Refining a nanobody against a LytTR family regulator

The surface this nanobody covers is a patchwork of strands, loops and helical segments, where exposed aspartates lie among hydrophobic side chains. It belongs to a LytTR family transcriptional regulator from Paenibacillus piri.

The target sequence is: MIILKLRVYNIPTISVSTNELVSINLNDIERFEKEGRYTIASIGDDRFKFHFFDLETIESLFLDEGLWLTDRSNVVNLHKVVQYDKKYGNLYFADSTRPASVAKINFKLVEQELTKIGLAKVI

The starting nanobody sequence is: EVQLVESGGGLVQPGGSLRLSCAASGFPFIFFSMSWVRQAPGKGLEWVSYITAGGSIINYADSVKGRFTISRDNSKNTLYLQMNSLRAEDTASYYCARTVYGRRNYDVWGQGTLVTVSS

The two are predicted to dock like this:
Amino acid sequence: MIILKLRVYNIPTISVSTNELVSINLNDIERFEKEGRYTIASIGDDRFKFHFFDLETIESLFLDEGLWLTDRSNVVNLHKVVQYDKKYGNLYFADSTRPASVAKINFKLVEQELTKIGLAKVI
Amino acid sequence: EVQLVESGGGLVQPGGSLRLSCAASGFPFIFFSMSWVRQAPGKGLEWVSYITAGGSIINYADSVKGRFTISRDNSKNTLYLQMNSLRAEDTASYYCARTVYGRRNYDVWGQGTLVTVSS
Repeated sequence: MIILKLRVYNIPTISVSTNELVSINLNDIERFEKEGRYTIASIGDDRFKFHFFDLETIESLFLDEGLWLTDRSNVVNLHKVVQYDKKYGNLYFADSTRPASVAKINFKLVEQELTKIGLAKVI
Repeated sequence: EVQLVESGGGLVQPGGSLRLSCAASGFPFIFFSMSWVRQAPGKGLEWVSYITAGGSIINYADSVKGRFTISRDNSKNTLYLQMNSLRAEDTASYYCARTVYGRRNYDVWGQGTLVTVSS
């Protein structure tokens, strides 16, 4: 089995709040979302512009490291999820109060993967 | 068993330095943000510092900025707090804590290590 470690990947971004170039660790990113022409990486409430790849490309590069396109709106780092409400398709993070959505077609696959990872409480 | 164990506390003179360590076990430390929280004798809990799992974001309480440095070594499952220019008001039990649901909500705590700053 090939084990890729998200903690060794740093990506160049631009901080939304400061407009400065910031190198961030992929393992800190909770999710990627599309906003206009930009992809936005989030670490808690901090937001960083990243426009080299779209959401589908990010998933294809990092699927085996737990970055999943859980619906059309976001790629989620499943290792950052602390709670999954499987009835409504909401993923909750340690560093952010805003949940991420899961499309209904993905509810069971996401539950199975989070159970395999073993970090999140599934309710 | 999920466990956090602090060490490195002690008696130090004003202006002195201490380095606290927090050894984590029983969970995949590399995926969790961590905080230091302190409690002065007879007072409530005061958040001190925060670091994300990969170290991308570090924050400090205003009372310690410029004097304290949080760090982590994910290969050793250890969180650190370097405390410099210590003052009497830094006297407290210092706890490491695992973050959930935002930066100041904690689900796992250590037992604490006492720091006493006295002449």

Residues are numbered sequentially along each chain, with no antibody numbering scheme. All three of the nanobody's binding loops take part: CDR1 lies against target residues including Asn27, Lys80 and Leu119, CDR2 gathers around the target's Asp28, and CDR3 reaches its Val82, Gln83 and Ala94. All structures and binding changes here are computed predictions, not laboratory measurements. Each mutant is built on and compared with the baseline, the best design so far.

The first mutant changes tyrosine 50 to arginine in CDR2 and tyrosine 101 to tryptophan in CDR3. Tyr50 hydrogen-bonds to the target's Asp95, while Tyr101 rests against target Val82 and Gln83, hydrogen-bonds to the latter and pairs backbones with Ala94. The combination is predicted to diminish binding. No reliable placement on the target emerges, so there are no contacts to show which substitution is responsible.

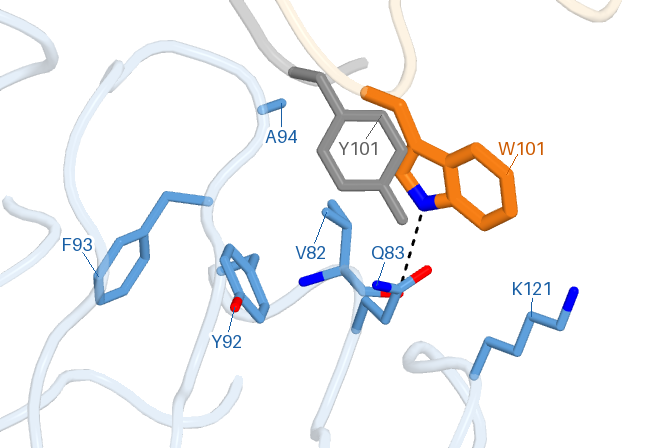
Tyrosine 101 to tryptophan near target Val82, Gln83 and Tyr92, with the old side chain gray, the new one orange and target residues blue. Throughout, dashed lines are the polar contacts of just the one model drawn; some don't hold up in repeat predictions, and the text doesn't count them.

Tyrosine 50 to arginine is next paired with alanine 53 to arginine. Both original residues hydrogen-bond to target aspartates, Tyr50 to Asp95 and the Ala53 backbone to Asp28. Predicted binding diminishes sharply, and the bound arrangement is uncertain. Positive charge might seem to suit an acidic surface, but these long side chains may not fit there.

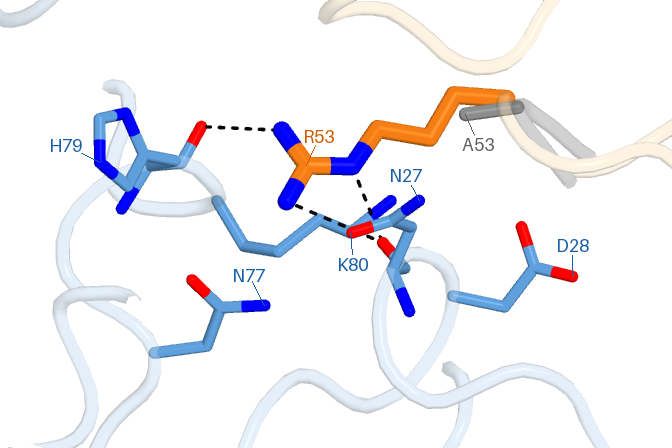
Alanine 53 to arginine, with target Asn27, Asp28 and Lys80.

Another mutant takes proline 28 to leucine in CDR1 and serine 56 to glycine in CDR2. The binder's Pro28 leans on target Leu119. Ser56 touches target Ile24, hydrogen-bonds to the Asn25 backbone and holds Asp28 through both side chain and backbone. These substitutions are predicted to diminish binding greatly. The complex cannot be modelled with confidence, though losing the serine hydroxyl and loosening both loops are plausible causes.

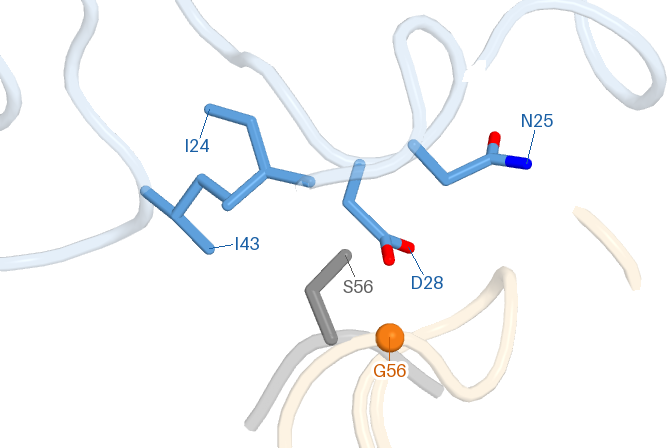
Serine 56 to glycine, with target Ile24, Asn25 and Asp28.

Phenylalanine 31 to alanine in CDR1 comes with valine 100 to isoleucine in CDR3. Phe31 lies against target Asn27, His79 and Leu119, with a backbone hydrogen bond to Lys80, whereas Val100 only grazes target Ala94. This mutant is predicted to boost binding, and it becomes the baseline. Ala31 keeps the Lys80 bond and the Leu119 contact, Ile100 still grazes Ala94, and the binder's Phe32 now meets target Val82 and Ala94. Removing one ring may let its neighbor settle closer, although neither substitution is tested alone.

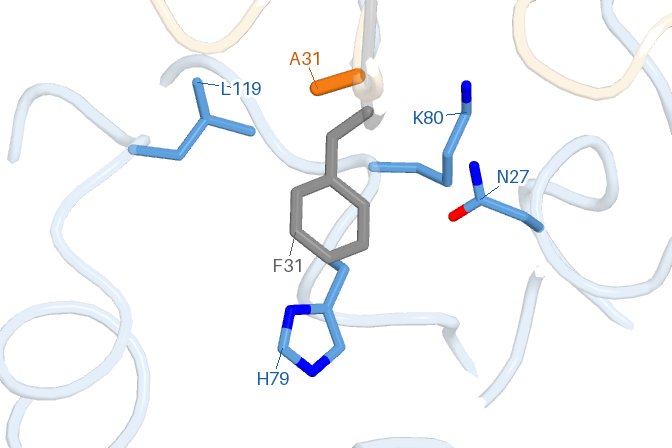
Phenylalanine 31 to alanine, with target Asn27, His79, Lys80 and Leu119.

Now serine 56 goes to aspartate and tyrosine 101 to asparagine. Ser56 is part of the hydrogen-bond network around target Asp28, and Tyr101 contacts target Val82, Gln83 and Ala94. The prediction is for greatly diminished binding, with no dependable geometry. An aspartate would probably repel Asp28, and asparagine offers little to replace an aromatic ring.

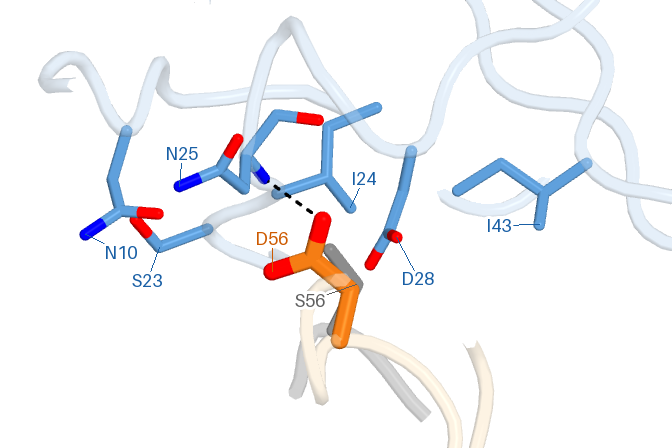
Serine 56 to aspartate, with target Ile24, Asn25 and Asp28.

The next substitutions are serine 33 to isoleucine in CDR1 and glycine 102 to valine in CDR3. Ser33 hydrogen-bonds to target Asp95, and Gly102 pairs its backbone with that of target Ala94. Together they are predicted to diminish binding severely. The nanobody's position is unresolved, but branched side chains could crowd the target loop at either site.

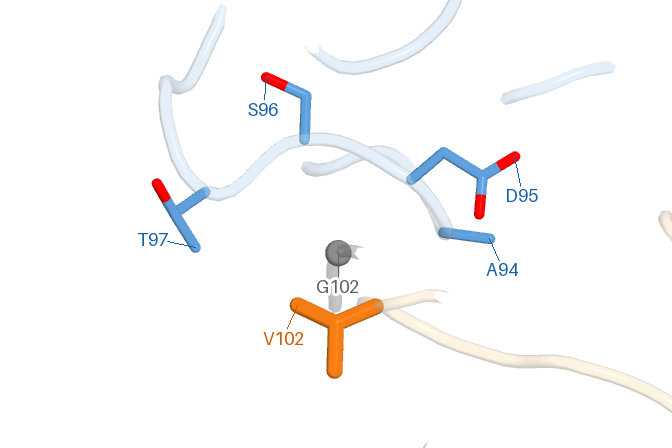
Glycine 102 to valine, with target Ala94, Asp95 and Ser96.

Serine 33 to glycine, made alone, removes the side chain that bonds to target Asp95. Modelled binding diminishes. Gly33 makes no lasting contact, and elsewhere Phe32 loses target Val82 while Tyr101 loses its hydrogen bond to target Gln83. The serine therefore seems to help seat neighboring parts of the interface as well as holding Asp95.

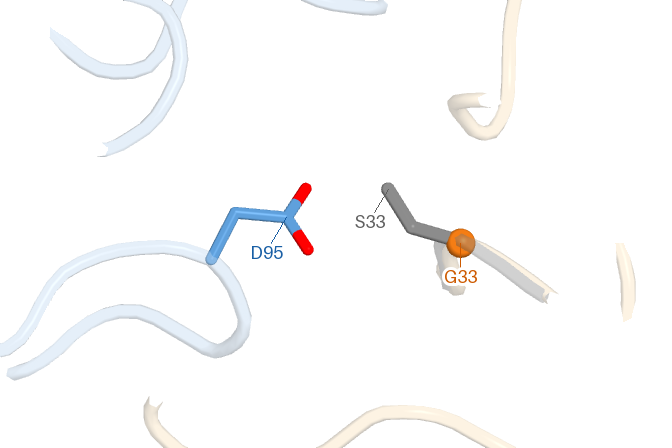
Serine 33 to glycine, with target Asp95.

Within CDR2, tyrosine 50 to phenylalanine is combined with glycine 55 to proline. The Tyr50 hydroxyl bonds to target Asp95, and the Gly55 backbone to target Asp28. Predicted binding is essentially unchanged, and the baseline stays. Phe50 has no persistent contact, and Pro55, lacking an amide hydrogen, only brushes Asp28. These hydrogen bonds appear dispensable, unless a stiffer loop offsets their loss.

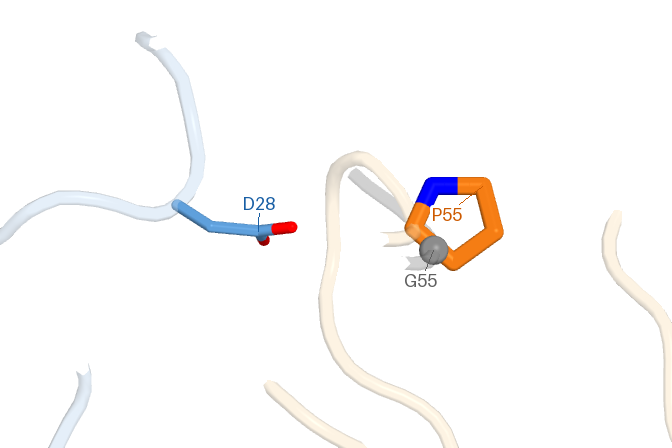
Glycine 55 to proline, with target Asp28.

Threonine 52 to arginine in CDR2 accompanies glycine 102 to histidine. Thr52 hydrogen-bonds to target Asp28, and Gly102 to the backbone of target Ala94. This pair is predicted to diminish binding steeply and yields no trustworthy complex. Both substitutions add bulk where the binder approaches closely, so crowding is a reasonable guess.

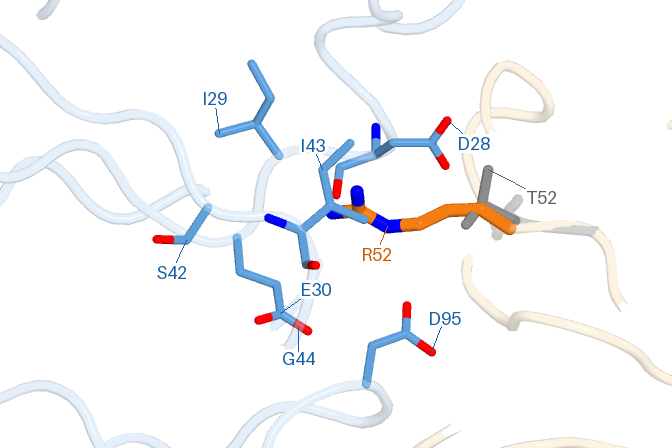
Threonine 52 to arginine, overlaid on the earlier design's pose, with target Asp28, Ile43 and Asp95.

Serine 33 to tryptophan puts the largest side chain in place of a small hydrogen-bond partner of target Asp95. Binding is predicted to diminish greatly, and the mode of binding becomes unclear. Taken with the glycine and isoleucine mutants, this suggests that position 33 needs both small size and a polar group.

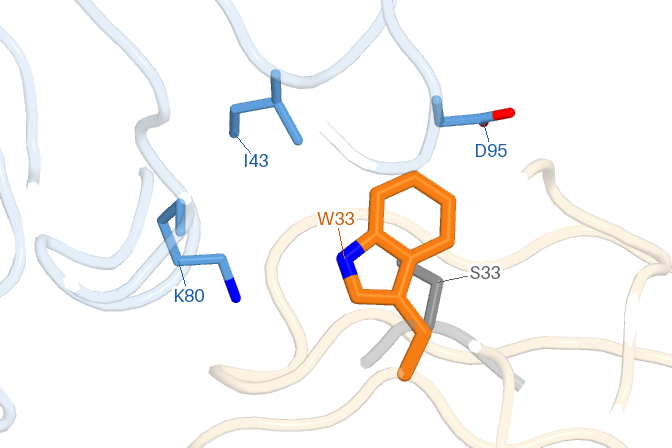
Serine 33 to tryptophan, with target Ile43, Lys80 and Asp95.

Threonine 52 to histidine and serine 56 to methionine each replace a hydroxyl that bonds to target Asp28. The mutant is predicted to diminish binding. His52 lies against target Asp28 and Ile43 and bonds to Asp95, while Met56 hardly reaches Asp28. CDR3 gains contacts with target Tyr92, Phe93 and Ile43, but Ala31 loses target Lys80, and Phe32 loses target Ala94 and Leu119. The new contacts apparently cannot repay a looser hold on Asp28 and a disturbed CDR1.

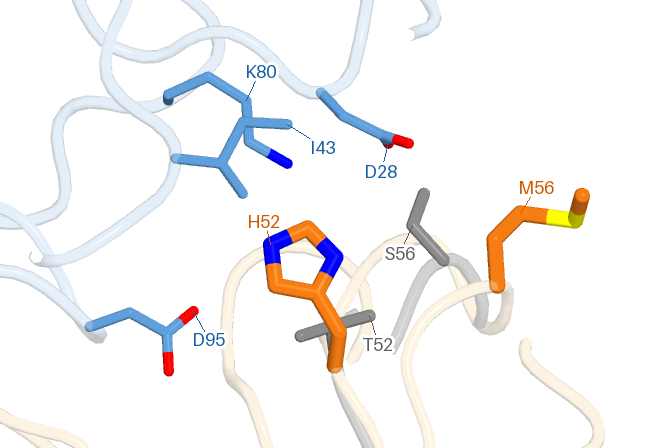
Serine 56 to methionine and threonine 52 to histidine, with the old binder overlaid on the new pose, near target Asp28, Ile43 and Asp95.

Threonine 52 to proline is then tried with tyrosine 101 to phenylalanine. The original side chains hydrogen-bond to target Asp28 and Gln83, respectively. Computed binding holds about level, so the pair is not adopted. Pro52 touches Asp28 without bonding, and the binder's Ile57 loses target Ile43 and Asp46. Phe101 lies against target Val82, Gln83 and Tyr92. A loss in one loop could be cancelling a gain in the other.

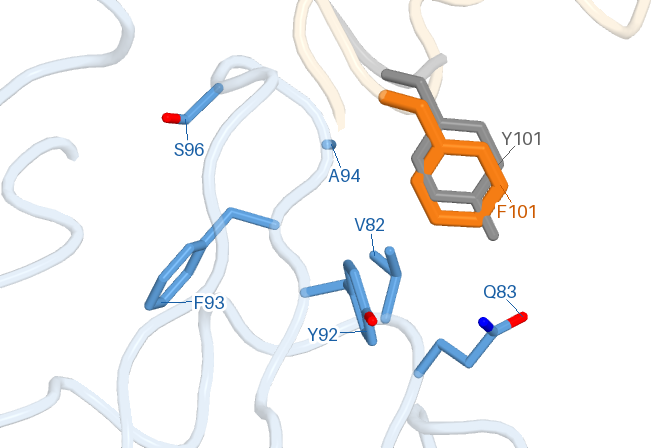
Tyrosine 101 to phenylalanine, with target Val82, Gln83 and Tyr92.

On its own, tyrosine 101 to phenylalanine removes just the hydroxyl that bonds to target Gln83. It is predicted to boost binding and joins the baseline. The ring keeps target Val82 and now rests on Gln83 and Tyr92 too, with the backbone bond to Ala94 intact. This patch seems to reward close nonpolar contact more than the hydrogen bond. The comparison also implies that proline at position 52 carries a cost.

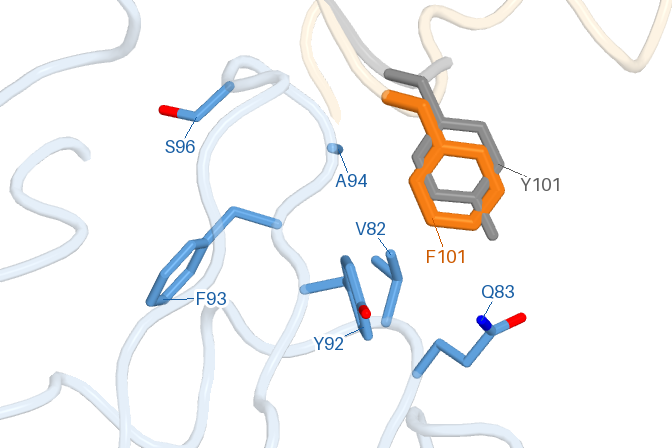
The single substitution tyrosine 101 to phenylalanine, with target Val82, Gln83, Tyr92 and Ala94.

The following mutant changes proline 28 to asparagine and, in CDR3, arginine 103 to leucine. Pro28 touches target Leu119, and in the current baseline Arg103 forms a salt bridge with target Asp46 and bonds to the Ile43 backbone. Diminished binding is the prediction. Asn28 has no stable partner, and Leu103 merely skims target Asp95. Either the lost hydrophobic contact or the lost charge pairing could account for it.

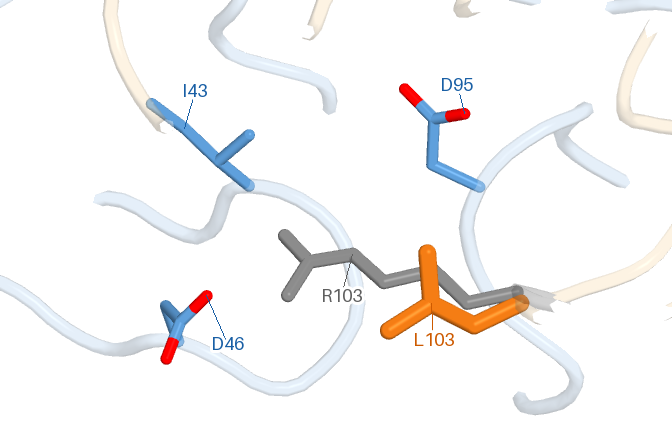
Arginine 103 to leucine, with target Ile43, Asp46 and Asp95.

Glycine 55 to glutamate in CDR2 is joined by threonine 99 to proline in CDR3. Gly55 bonds through its backbone to target Asp28, and Thr99 makes only glancing contact with target Ala94 and Asp95. The pair is predicted to boost binding greatly, and both enter the baseline. The new residues make the same contacts as the old, which leaves the gain unexplained. Proline may steady CDR3 in its bound shape, but its share cannot be separated from that of the glutamate.

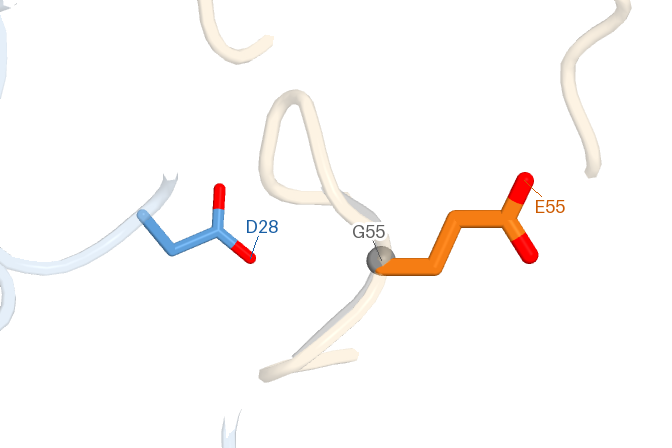
Glycine 55 to glutamate, with target Asp28.

Phenylalanine 101 to isoleucine exchanges a ring for a branched hydrophobic side chain. Phe101 covers target Val82, Gln83 and Tyr92, and by now pairs backbones with Phe93 as well as Ala94. Predicted binding diminishes sharply. Ile101 retains the backbone bonds and Tyr92 but loses Val82 and Gln83, suggesting that hydrophobicity is not enough without the reach of a flat ring.

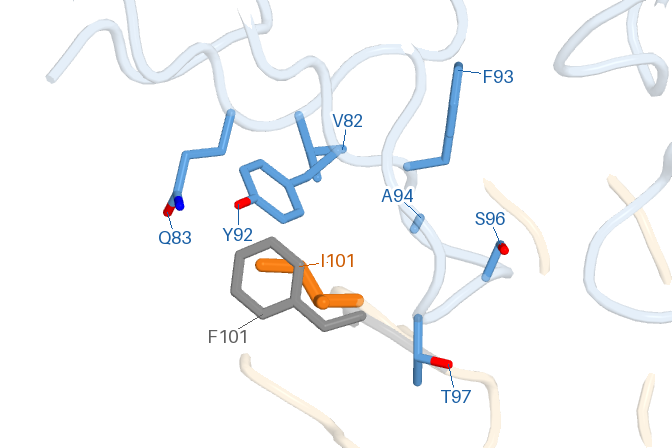
Phenylalanine 101 to isoleucine, with target Val82, Gln83 and Tyr92.

Phenylalanine 101 to histidine places a smaller, polar ring on the same target patch of Val82, Gln83 and Tyr92. This is predicted to diminish binding, though less than isoleucine does. His101 keeps Gln83, Tyr92 and the backbone bond to target Ala94, but loses Val82 and the bond to Phe93. A flat ring probably preserves part of the fit, while its polarity suits the valine poorly.

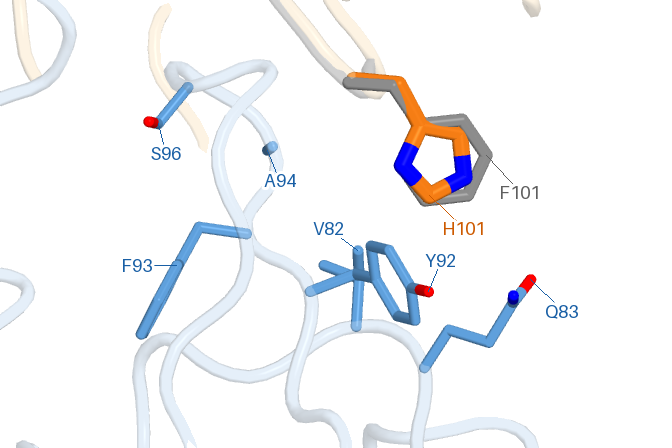
Phenylalanine 101 to histidine, with target Val82, Gln83, Tyr92 and Phe93.

The best design overall carries phenylalanine 31 to alanine, glycine 55 to glutamate, threonine 99 to proline, valine 100 to isoleucine and tyrosine 101 to phenylalanine. It is predicted to bind far better than the starting nanobody, and its interface is modelled with confidence.

Its sequence is: EVQLVESGGGLVQPGGSLRLSCAASGFPFIAFSMSWVRQAPGKGLEWVSYITAGESIINYADSVKGRFTISRDNSKNTLYLQMNSLRAEDTASYYCARPIFGRRNYDVWGQGTLVTVSS

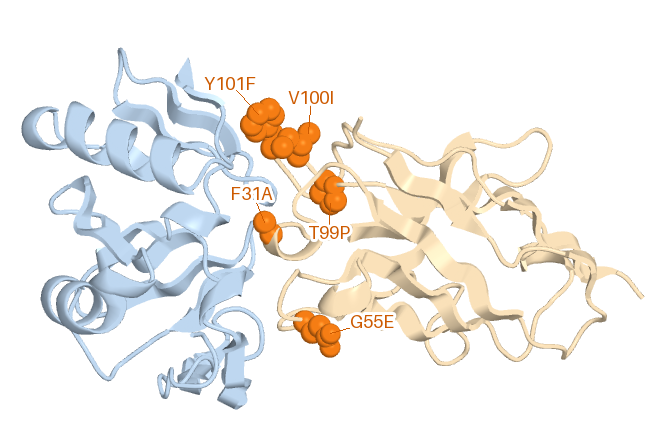
The whole final complex, with the target pale blue, the binder pale orange and side chains that differ from the start as orange spheres.

The predictions favor a binder that meets the target's Asp28 and Asp95 with small hydrogen-bond donors. Thr52, Ser56 and the CDR2 backbone between them surround Asp28, and Ser33 holds Asp95. The Tyr50 hydroxyl looks less important, and position 55 accepts glutamate while keeping its backbone bond.

On the target's Val82, Gln83 and Tyr92, they favor phenylalanine at binder position 101, followed by Gly102, so that CDR3 pairs backbones with target Phe93, Ala94 and Ser96. Pro28, Phe32, Ile57 and Ile100 of the binder supply further nonpolar contact, and Arg103 offers a positive charge to target Asp46. Binder Ala31 with Ile100, and Glu55 with Pro99, are supported only as pairs.

The clearest things to avoid are a bulky or absent side chain at position 33 and an aliphatic or small polar one at 101. Judging from the double mutants, the predictions also disfavor arginine at 50, 52 or 53, bulk at 102, replacing Ser56, and giving up Pro28 together with Arg103.